# Fitting an antibody to RnfH

This site on the bacterial protein RnfH poses a mixed chemical problem: acidic and basic side chains lie among small hydrophobic ones, across loops and a helical stretch. A binder must cover the nonpolar surface while satisfying any polar groups it buries. The structures and binding effects described here are all computed, not measured.

Target: MISIIIAYSTPEKQVEIPLTVEESCTLVVAVKRSGILQQFPEINLSQAIVGIHNKRTALDAGLRDGDRIEIYRPLTMDPKQARLLRAKRGKIRRMVRGEAG

Starting antibody Fv: VH: DVQLQESGPSLVKPSQTLSLTCSVTGDSITYGRWSWIRKFPGNRLEYMGFVSDRSYAYYNPSLKSRISITRDTSKNQYYLDLNSVTTEDTATYYCANEGFSYWGQGTLVTVSA VL: DIVLTQSPATLSVTPGNSVSLSCRASQSVDIILHWYQQKSHESPRLLIKYAKDRVSGIPSRFSGSGSGTDFTLSINSVETEDFGMYFCQQRDSSPSTFGGGTKLEIK

Backbone model:
């Protein structure tokens, strides 16, 4: 058994749900079992954007003891968010180019 | 691109240990879960287990204490050992990454006297 | 263990027609149900994850639906390269389990 935390924040409130799961559990199963989807029906499990330690993480990822899983609010695709996604890709290009130069 | 490839003997005698290697290129096995799956004659698939970071392993209870999955991160390989095999262990053995988006080509292992 | 029952066991279809393949779980697996194609002499190929999410590179004629215990893989306008085995897998409960498969064959 491992101990983890499921976290979700809105402008109005923050929720952290401690949970004990089997070592074989995945991120998406842990989110489901926490009950957080019942508290926040706006979260769509299959399209949720989640992270561990501020790093975007796949729903099928495994978990470690002490992991804190963060569920981000669903995003609409606005121009600012689109630029942020492109900037992440551009950062990778800059790193490669800078190393070559 | 991630590639997985199984290797090992194609014929094993009953009561012996079946030992296979999965060689991984294009990704490090240091993180994530790295699985073994087998397909029996007649198209039945069985999830066998995984090994993950710090050499934690999960095994399907159907295999009880017969199975061991280990890894060597310096070679980027992980291993399947299945003890005390019988003819019912004849199957095609696959290795797969955590998301099951990359599978090895499979290796047929026949258990026969 | 969660038992996944796929039906029919064999489905004969003329290319160009559409089909639906069923997967039923012995207990709820929510949306944590995945679909694979396996052609002769190949390894399984992930088609659909989380019941409905088509994997990048998979043709749009493949779609998935369902949640809980009843799941469907649909293939619009079957093509000759689609013939082979189709498996569902649940990863909601350990151990992960697979269905018995549906063989899609030419009529």
């Amino acid at each position: 058994m491992i101990s983890i935390i499921i976290a979700y924040s809105t402008p109005e409130k923050q929720v952290e749900i401690p949970l004990t799961v089997e070592e074989s559990c995945t991120l998406v199963v842990a989110v489901k079992r926490s009950g957080i989807l019942q508290q926040f029906p706006e979260i769509n499990l299959s399209q949720a954007i989640v992270g561990i330690h501020n790093k975007r993480t796949a729903l099928d990822a495994g978990l470690r003891d002490g992991d804190r899983i963060e569920i981000y609010r669903p995003l609409t695709m606005d121009p600012k968010q689109a630029r942020l996604l492109r900037a992440k890709r551009g950062k990778i290009r800059r790193m490669v180019r800078g190393e070559a130069g | 691109d991630v590639q997985l490839q199984e290797s090992g003997p194609s014929l094993v005698k009953p009561s012996q240990t079946l030992s296979l290697t999965c060689s991984v290129t294009g990704d490090s096995i240091t993180y994530g879960r790295w699985s073994w799956i087998r397909k029996f004659p007649g198209n039945r698939l069985e999830y066998m287990g995984f090994v993950s970071d710090r050499s934690y392993a999960y095994y399907n209870p159907s295999l009880k204490s017969r199975i061991s999955i280990t890894r060597d991160t310096s070679k980027n390989q992980y291993y399947l050992d299945l003890n005390s095999v019988t003819t019912e262990d004849t199957a095609t053995y696959y290795c797969a990454n955590e998301g099951f988006s990359y599978w090895g080509q499979g290796t047929l292992v026949t258990v026969s006297a | 263990d969660i038992v996944l029952t796929q039906s029919p066991a064999t489905l004969s279809v003329t290319p160009g027609n559409s089909v639906s393949l069923s997967c039923r779980a012995s207990q709820s697996v929510d949306i944590i149900l995945h679909w694979y194609q396996q052609k002769s002499h190949e390894s399984p190929r992930l088609l659909i994850k989380y019941a409905k999410d088509r994997v990048s590179g998979i043709p749009s004629r493949f779609s998935g639906s369902g949640s809980g215990t009843d799941f469907t893989l649909s293939i619009n306008s079957v093509e000759t390269e689609d013939f082979g085995m189709y498996f569902c897998q649940q990863r909601d409960s350990s151990p992960s389990t697979f269905g018995g498969g549906t063989k899609l064959e030419i009529k």

Numbering runs sequentially along each chain, not by an antibody scheme. Binder residues are marked HC (heavy chain) or LC (light chain), and unmarked residues belong to the target.

## LC CDR1 and HC CDR3

Does swapping LC isoleucine 31 to leucine impair binding? Yes, predicted binding is severely impaired. LC Ile31 rests against Leu45 and Ser46, whereas the leucine variant cannot be placed reliably. The two side chains are isomers, so shape probably matters here. The starting design stays.

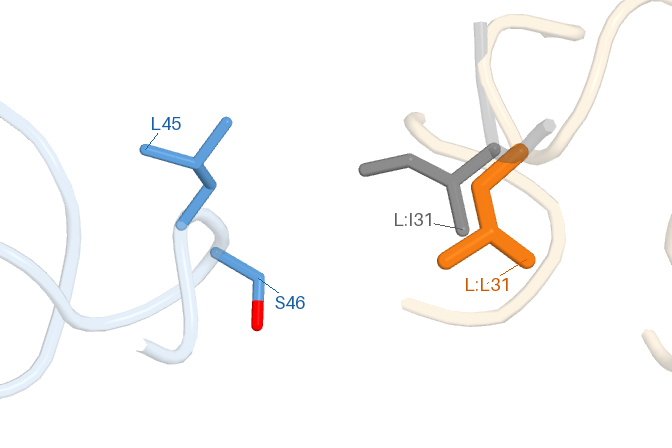
LC isoleucine 31 to leucine beside Leu45 and Ser46, with the old side chain gray, the new one orange and target residues blue. Only one of the repeated predictions is pictured each time, with dashes for its possible hydrogen bonds; the discussion ignores those that don't recur across predictions.

What does LC isoleucine 32 to alanine do to the interaction? It loosens it greatly in the model. LC Ile32 lies against Val29 in the helix, and with alanine no convincing complex forms. A methyl group is probably too small to cover this hydrophobic spot, and isoleucine stays.

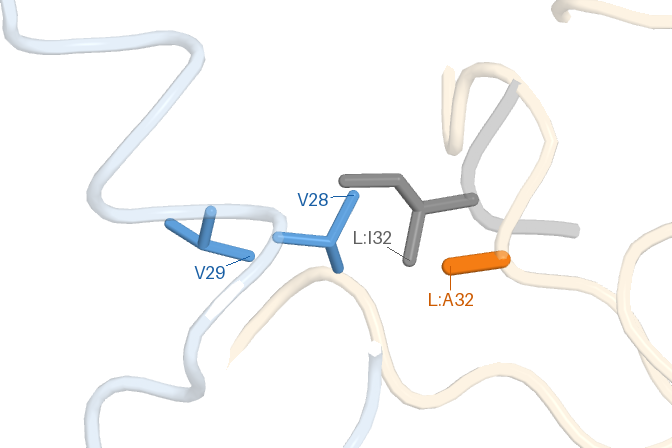
LC isoleucine 32 to alanine, with Val28 and Val29.

Is the HC glycine 99 to phenylalanine variant a weaker or stronger partner? Stronger, the prediction says. Glycine only grazes Asp60, while the ring settles against Ala58 and Asp60, apparently filling unused space. This becomes the best design so far.

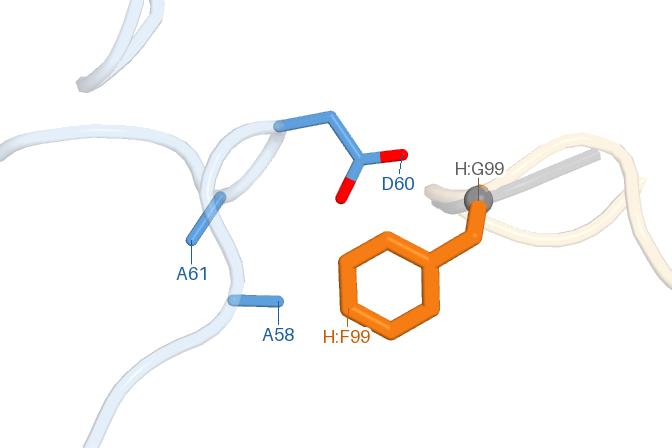
HC glycine 99 to phenylalanine, with Ala58, Asp60 and Ala61.

Does LC aspartate 30 to tyrosine impair binding? No, predicted binding is about the same. The salt bridge to Lys32 gives way to packing on Lys32 and Leu37. LC Tyr50 gains a hydrogen bond to Asp60, while LC Ile31 leaves Leu45 and Ser46 and HC Arg33 stops touching Gly62. Gains and losses seem to cancel, and the swap is not kept.

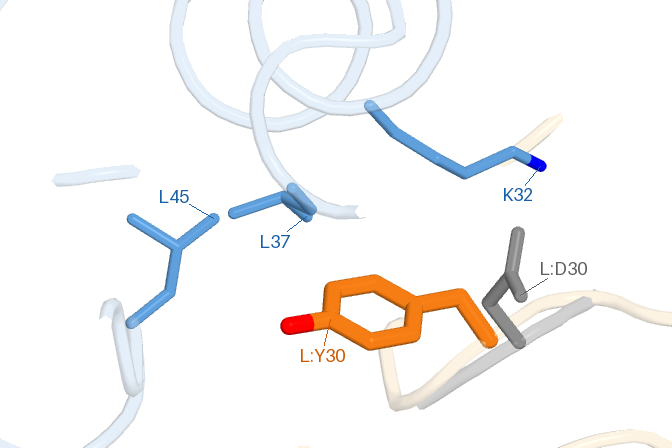
LC aspartate 30 to tyrosine, with Lys32, Leu37 and Leu45.

## The heavy chain against the target's loops

What does HC arginine 33 to glutamine do to the interaction? It is predicted to loosen it drastically. The arginine hydrogen-bonds to the backbone of Glu23, Ser24 and Cys25 and lies against Ser24 and Gly62. The glutamine variant has no dependable pose, plausibly because a shorter, neutral side chain cannot serve several carbonyls at once. Arginine stays.

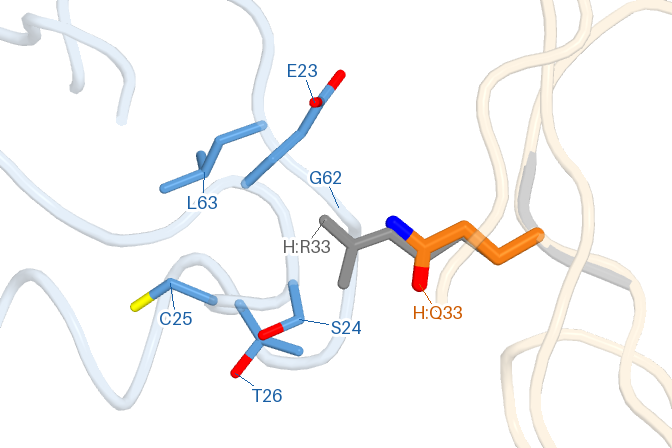
HC arginine 33 to glutamine, overlaid on the earlier design's pose, with Glu23, Ser24, Cys25 and Gly62.

Do HC tyrosine 31 to arginine and HC aspartate 53 to glutamate together make a weaker or stronger partner? Stronger, by the calculation. HC Glu53 preserves the salt bridge to Arg64, while HC Arg31 puts a like charge near Arg64, which the tyrosine only brushed.

The pose shifts: HC Arg54 pairs with Glu23, and HC Tyr56 packs on Ser24 and hydrogen-bonds to its backbone. Light-chain packing on Val28, Lys32 and Leu45 is lost. The new heavy-chain contacts may outweigh this, but neither swap can be credited alone. Both enter the best design so far.

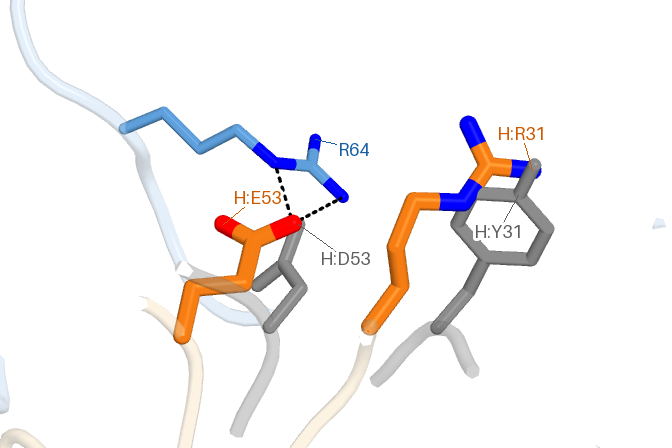
HC aspartate 53 to glutamate and HC tyrosine 31 to arginine, with Arg64.

Does HC phenylalanine 99 to valine impair binding? Yes, heavily, in the prediction. The ring covers Ala58, Asp60 and Ala61, but valine scarcely reaches Ala58. HC Phe50 also leaves Ser24, and new light-chain contacts with Lys32 and Leu59 do not compensate. Hydrophobicity without reach seems insufficient, so phenylalanine stays.

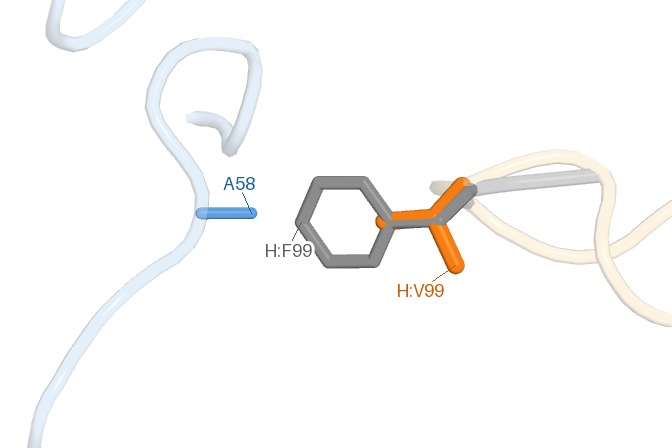
HC phenylalanine 99 to valine, with Ala58 and the old binder overlaid on the new pose.

What does HC glutamate 53 to leucine do to the interaction? It loosens the modelled interaction. Leucine touches Arg64 but cannot form a salt bridge. The pose shifts, separating HC Arg54 from Glu23 and breaking the hydrogen bond from HC Tyr56 to Ser24. An acid appears to suit this position better, and glutamate stays.

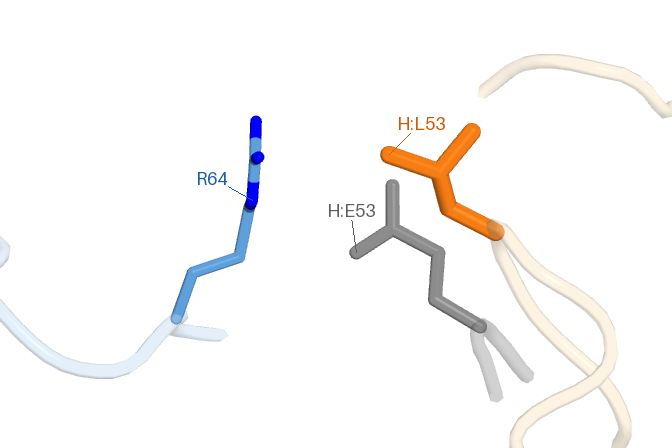
HC glutamate 53 to leucine, with Arg64.

Is the HC tyrosine 58 to tryptophan variant a weaker or stronger partner? Apparently neither, in the model. Both rings lie against Ser24, and the larger one finds no further contact. Tyrosine is retained.

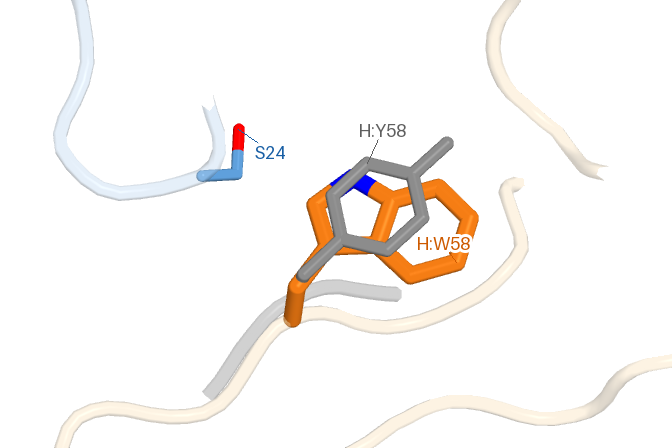
HC tyrosine 58 to tryptophan, with Ser24.

## Both chains, from the helix to the loops

Do HC arginine 54 to serine and LC tyrosine 50 to methionine impair binding? No, they improve predicted binding. Serine gives up the salt bridge to Glu23 and hardly touches it. Methionine loses tyrosine's hydrogen bond to Asp60 but packs on Leu59 as well as Asp60. HC Arg31 no longer crowds Arg64, while HC Tyr56 loses its hydrogen bond to Ser24 and HC Phe99 leaves Ala58.

Better hydrophobic fit and less repulsion may explain the gain, though the swaps' separate effects are unknown. Both join the best design so far.

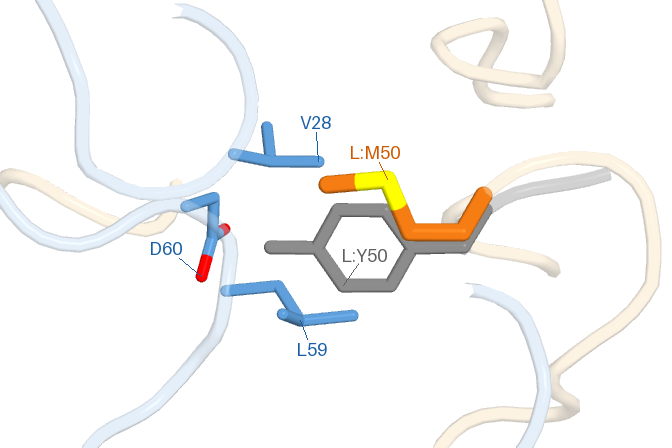
LC tyrosine 50 to methionine, with Val28, Leu59 and Asp60 and the old binder overlaid on the new pose.

What do HC serine 54 to isoleucine and LC aspartate 92 to asparagine do to the interaction? They loosen it sharply, as computed. Isoleucine makes no lasting contact, and asparagine reduces the salt bridge with Lys32 to a hydrogen bond, although HC Phe99 regains Ala58. The missing charge is a plausible cause, but either swap could contribute. Neither is kept.

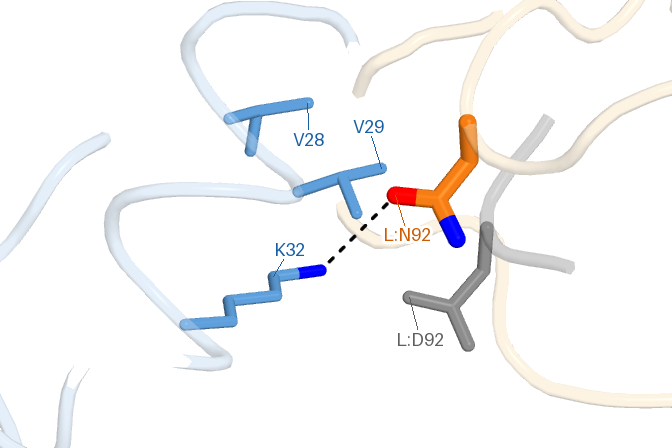
LC aspartate 92 to asparagine, with Val28, Val29 and Lys32.

Is the HC glutamate 98 to arginine variant a weaker or stronger partner? Far weaker, the model suggests. HC Glu98 hydrogen-bonds to the backbone of Gly62, and with arginine no credible pose remains. A longer, positive side chain probably fits poorly against the loop that HC Arg33 also touches. Glutamate stays.

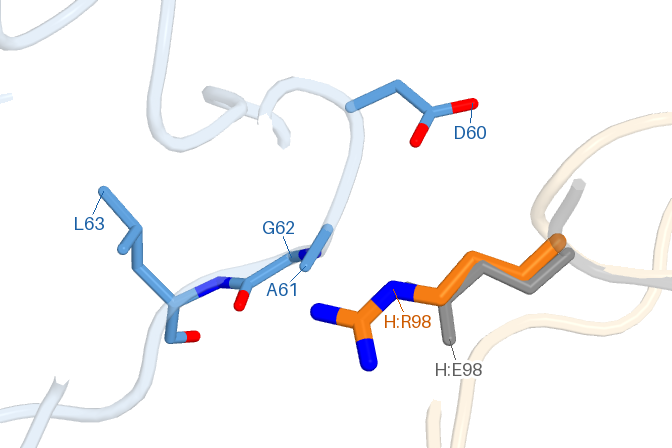
HC glutamate 98 to arginine, overlaid on the earlier design's pose, with Asp60, Ala61, Gly62 and Leu63.

Do HC glutamate 98 to glutamine and LC isoleucine 31 to tyrosine impair binding? Yes, the expected loss is large. Glutamine keeps the hydrogen bond to Gly62 and adds contact with Ala61. Tyrosine leaves Leu45 and Ser46 for Val28, and HC Tyr56 comes off Ser24. The earlier leucine result casts suspicion on the loss of LC Ile31, but the lost charge may matter too. Both swaps are dropped.

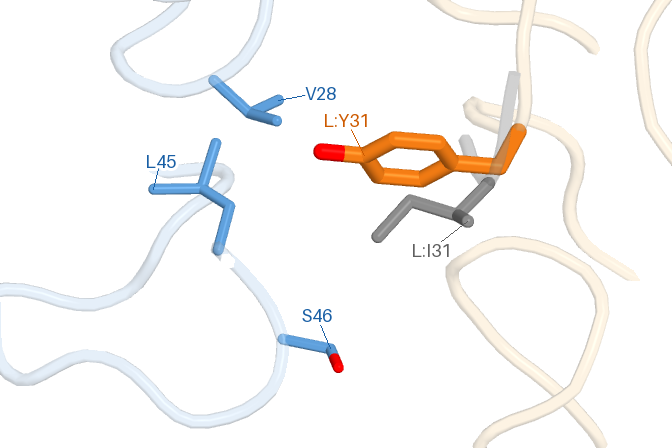
LC isoleucine 31 to tyrosine, with Val28, Leu45 and Ser46.

What do HC phenylalanine 99 to histidine and LC aspartate 92 to leucine do to the interaction? They loosen it, by prediction. Histidine hydrogen-bonds to Asp60 but loses Ala61, and LC Met50 leaves Asp60. Leucine trades the Lys32 salt bridge for packing on Val29 and Lys32. The new contacts seem not to repay the old, and the pair is discarded.

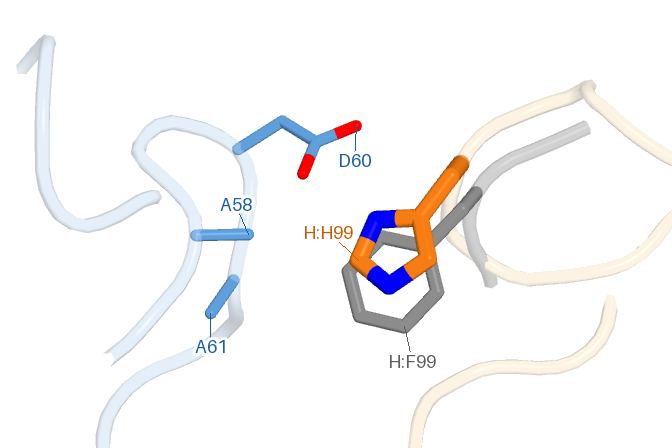
HC phenylalanine 99 to histidine, with Ala58, Asp60 and Ala61.

Do HC arginine 33 to valine and LC aspartate 30 to glutamine make a weaker or stronger partner? Much weaker, it is predicted. No trustworthy complex emerges. Valine's side chain cannot hydrogen-bond to the Glu23–Cys25 backbone, and glutamine cannot form a salt bridge with Lys32. Earlier single swaps at these positions make the arginine the likelier loss. Neither change is kept.

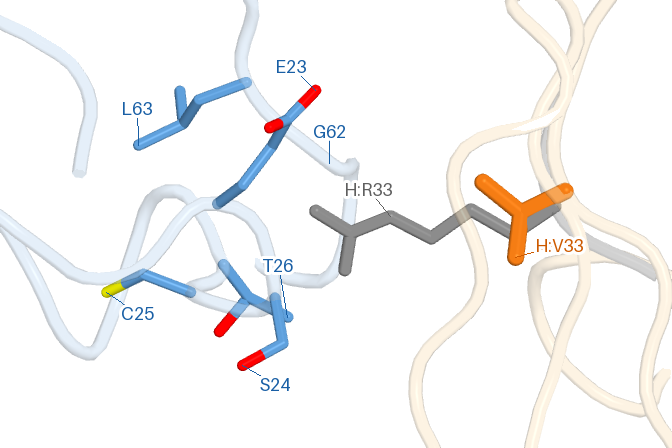
HC arginine 33 to valine, overlaid on the earlier design's pose, with Glu23, Ser24, Cys25 and Gly62.

Do HC phenylalanine 99 to tyrosine and LC aspartate 92 to glutamine impair binding? Yes, modelled binding falls steeply. Tyrosine keeps Ala61 but loses Asp60, and glutamine merely skims Val28, Val29 and Lys32, with no salt bridge. LC Met50 gains Ala58, but HC Arg33 loses its hydrogen bonds to Ser24 and Cys25. The damage cannot be assigned to one swap, and both are dropped.

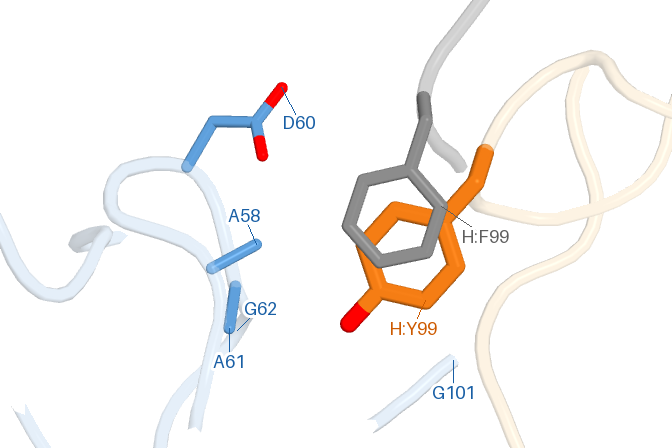
HC phenylalanine 99 to tyrosine, with Ala58, Asp60, Ala61 and Gly62.

## What the site asks of a binder

The best design overall carries HC Arg31, HC Glu53, HC Ser54, HC Phe99 and LC Met50. Its interface is modelled with confidence, and it is predicted to bind far better than the starting antibody.

Final design: VH: DVQLQESGPSLVKPSQTLSLTCSVTGDSITRGRWSWIRKFPGNRLEYMGFVSESSYAYYNPSLKSRISITRDTSKNQYYLDLNSVTTEDTATYYCANEFFSYWGQGTLVTVSA VL: DIVLTQSPATLSVTPGNSVSLSCRASQSVDIILHWYQQKSHESPRLLIKMAKDRVSGIPSRFSGSGSGTDFTLSINSVETEDFGMYFCQQRDSSPSTFGGGTKLEIK

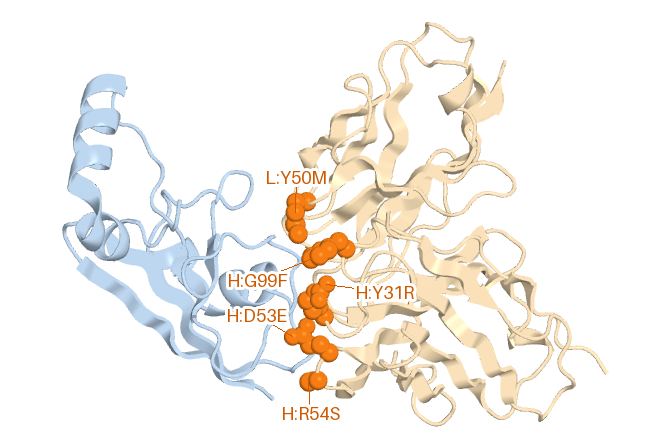
The whole final complex, with the target pale blue, the binder pale orange and side chains that differ from the start as orange spheres.

The predictions favor a binder that grips loop backbone, with HC Arg33 on Glu23 through Cys25 and HC Glu98 on Gly62. They favor closely fitted hydrophobic side chains: LC Ile31 on Leu45 and Ser46, LC Ile32 on the helix valines, and HC Phe99 over Asp60 and Ala61. LC Met50 on Leu59 also fits, though it arrives with another swap.

Complementary charges complete the interface. An acid at HC 53 meets Arg64, LC Lys49 and LC Arg91 meet Asp60, and LC Asp92 meets Lys32. Every variant lacking LC Asp92 fares worse, although each also carries a second swap. There is latitude at LC 30, which accepts aspartate or tyrosine, and at HC 58, which accepts tyrosine or tryptophan.

The predictions argue against replacing HC Arg33, reversing the charge at HC 98, putting leucine at HC 53, reshaping LC Ile31, or shrinking LC Ile32 or HC Phe99.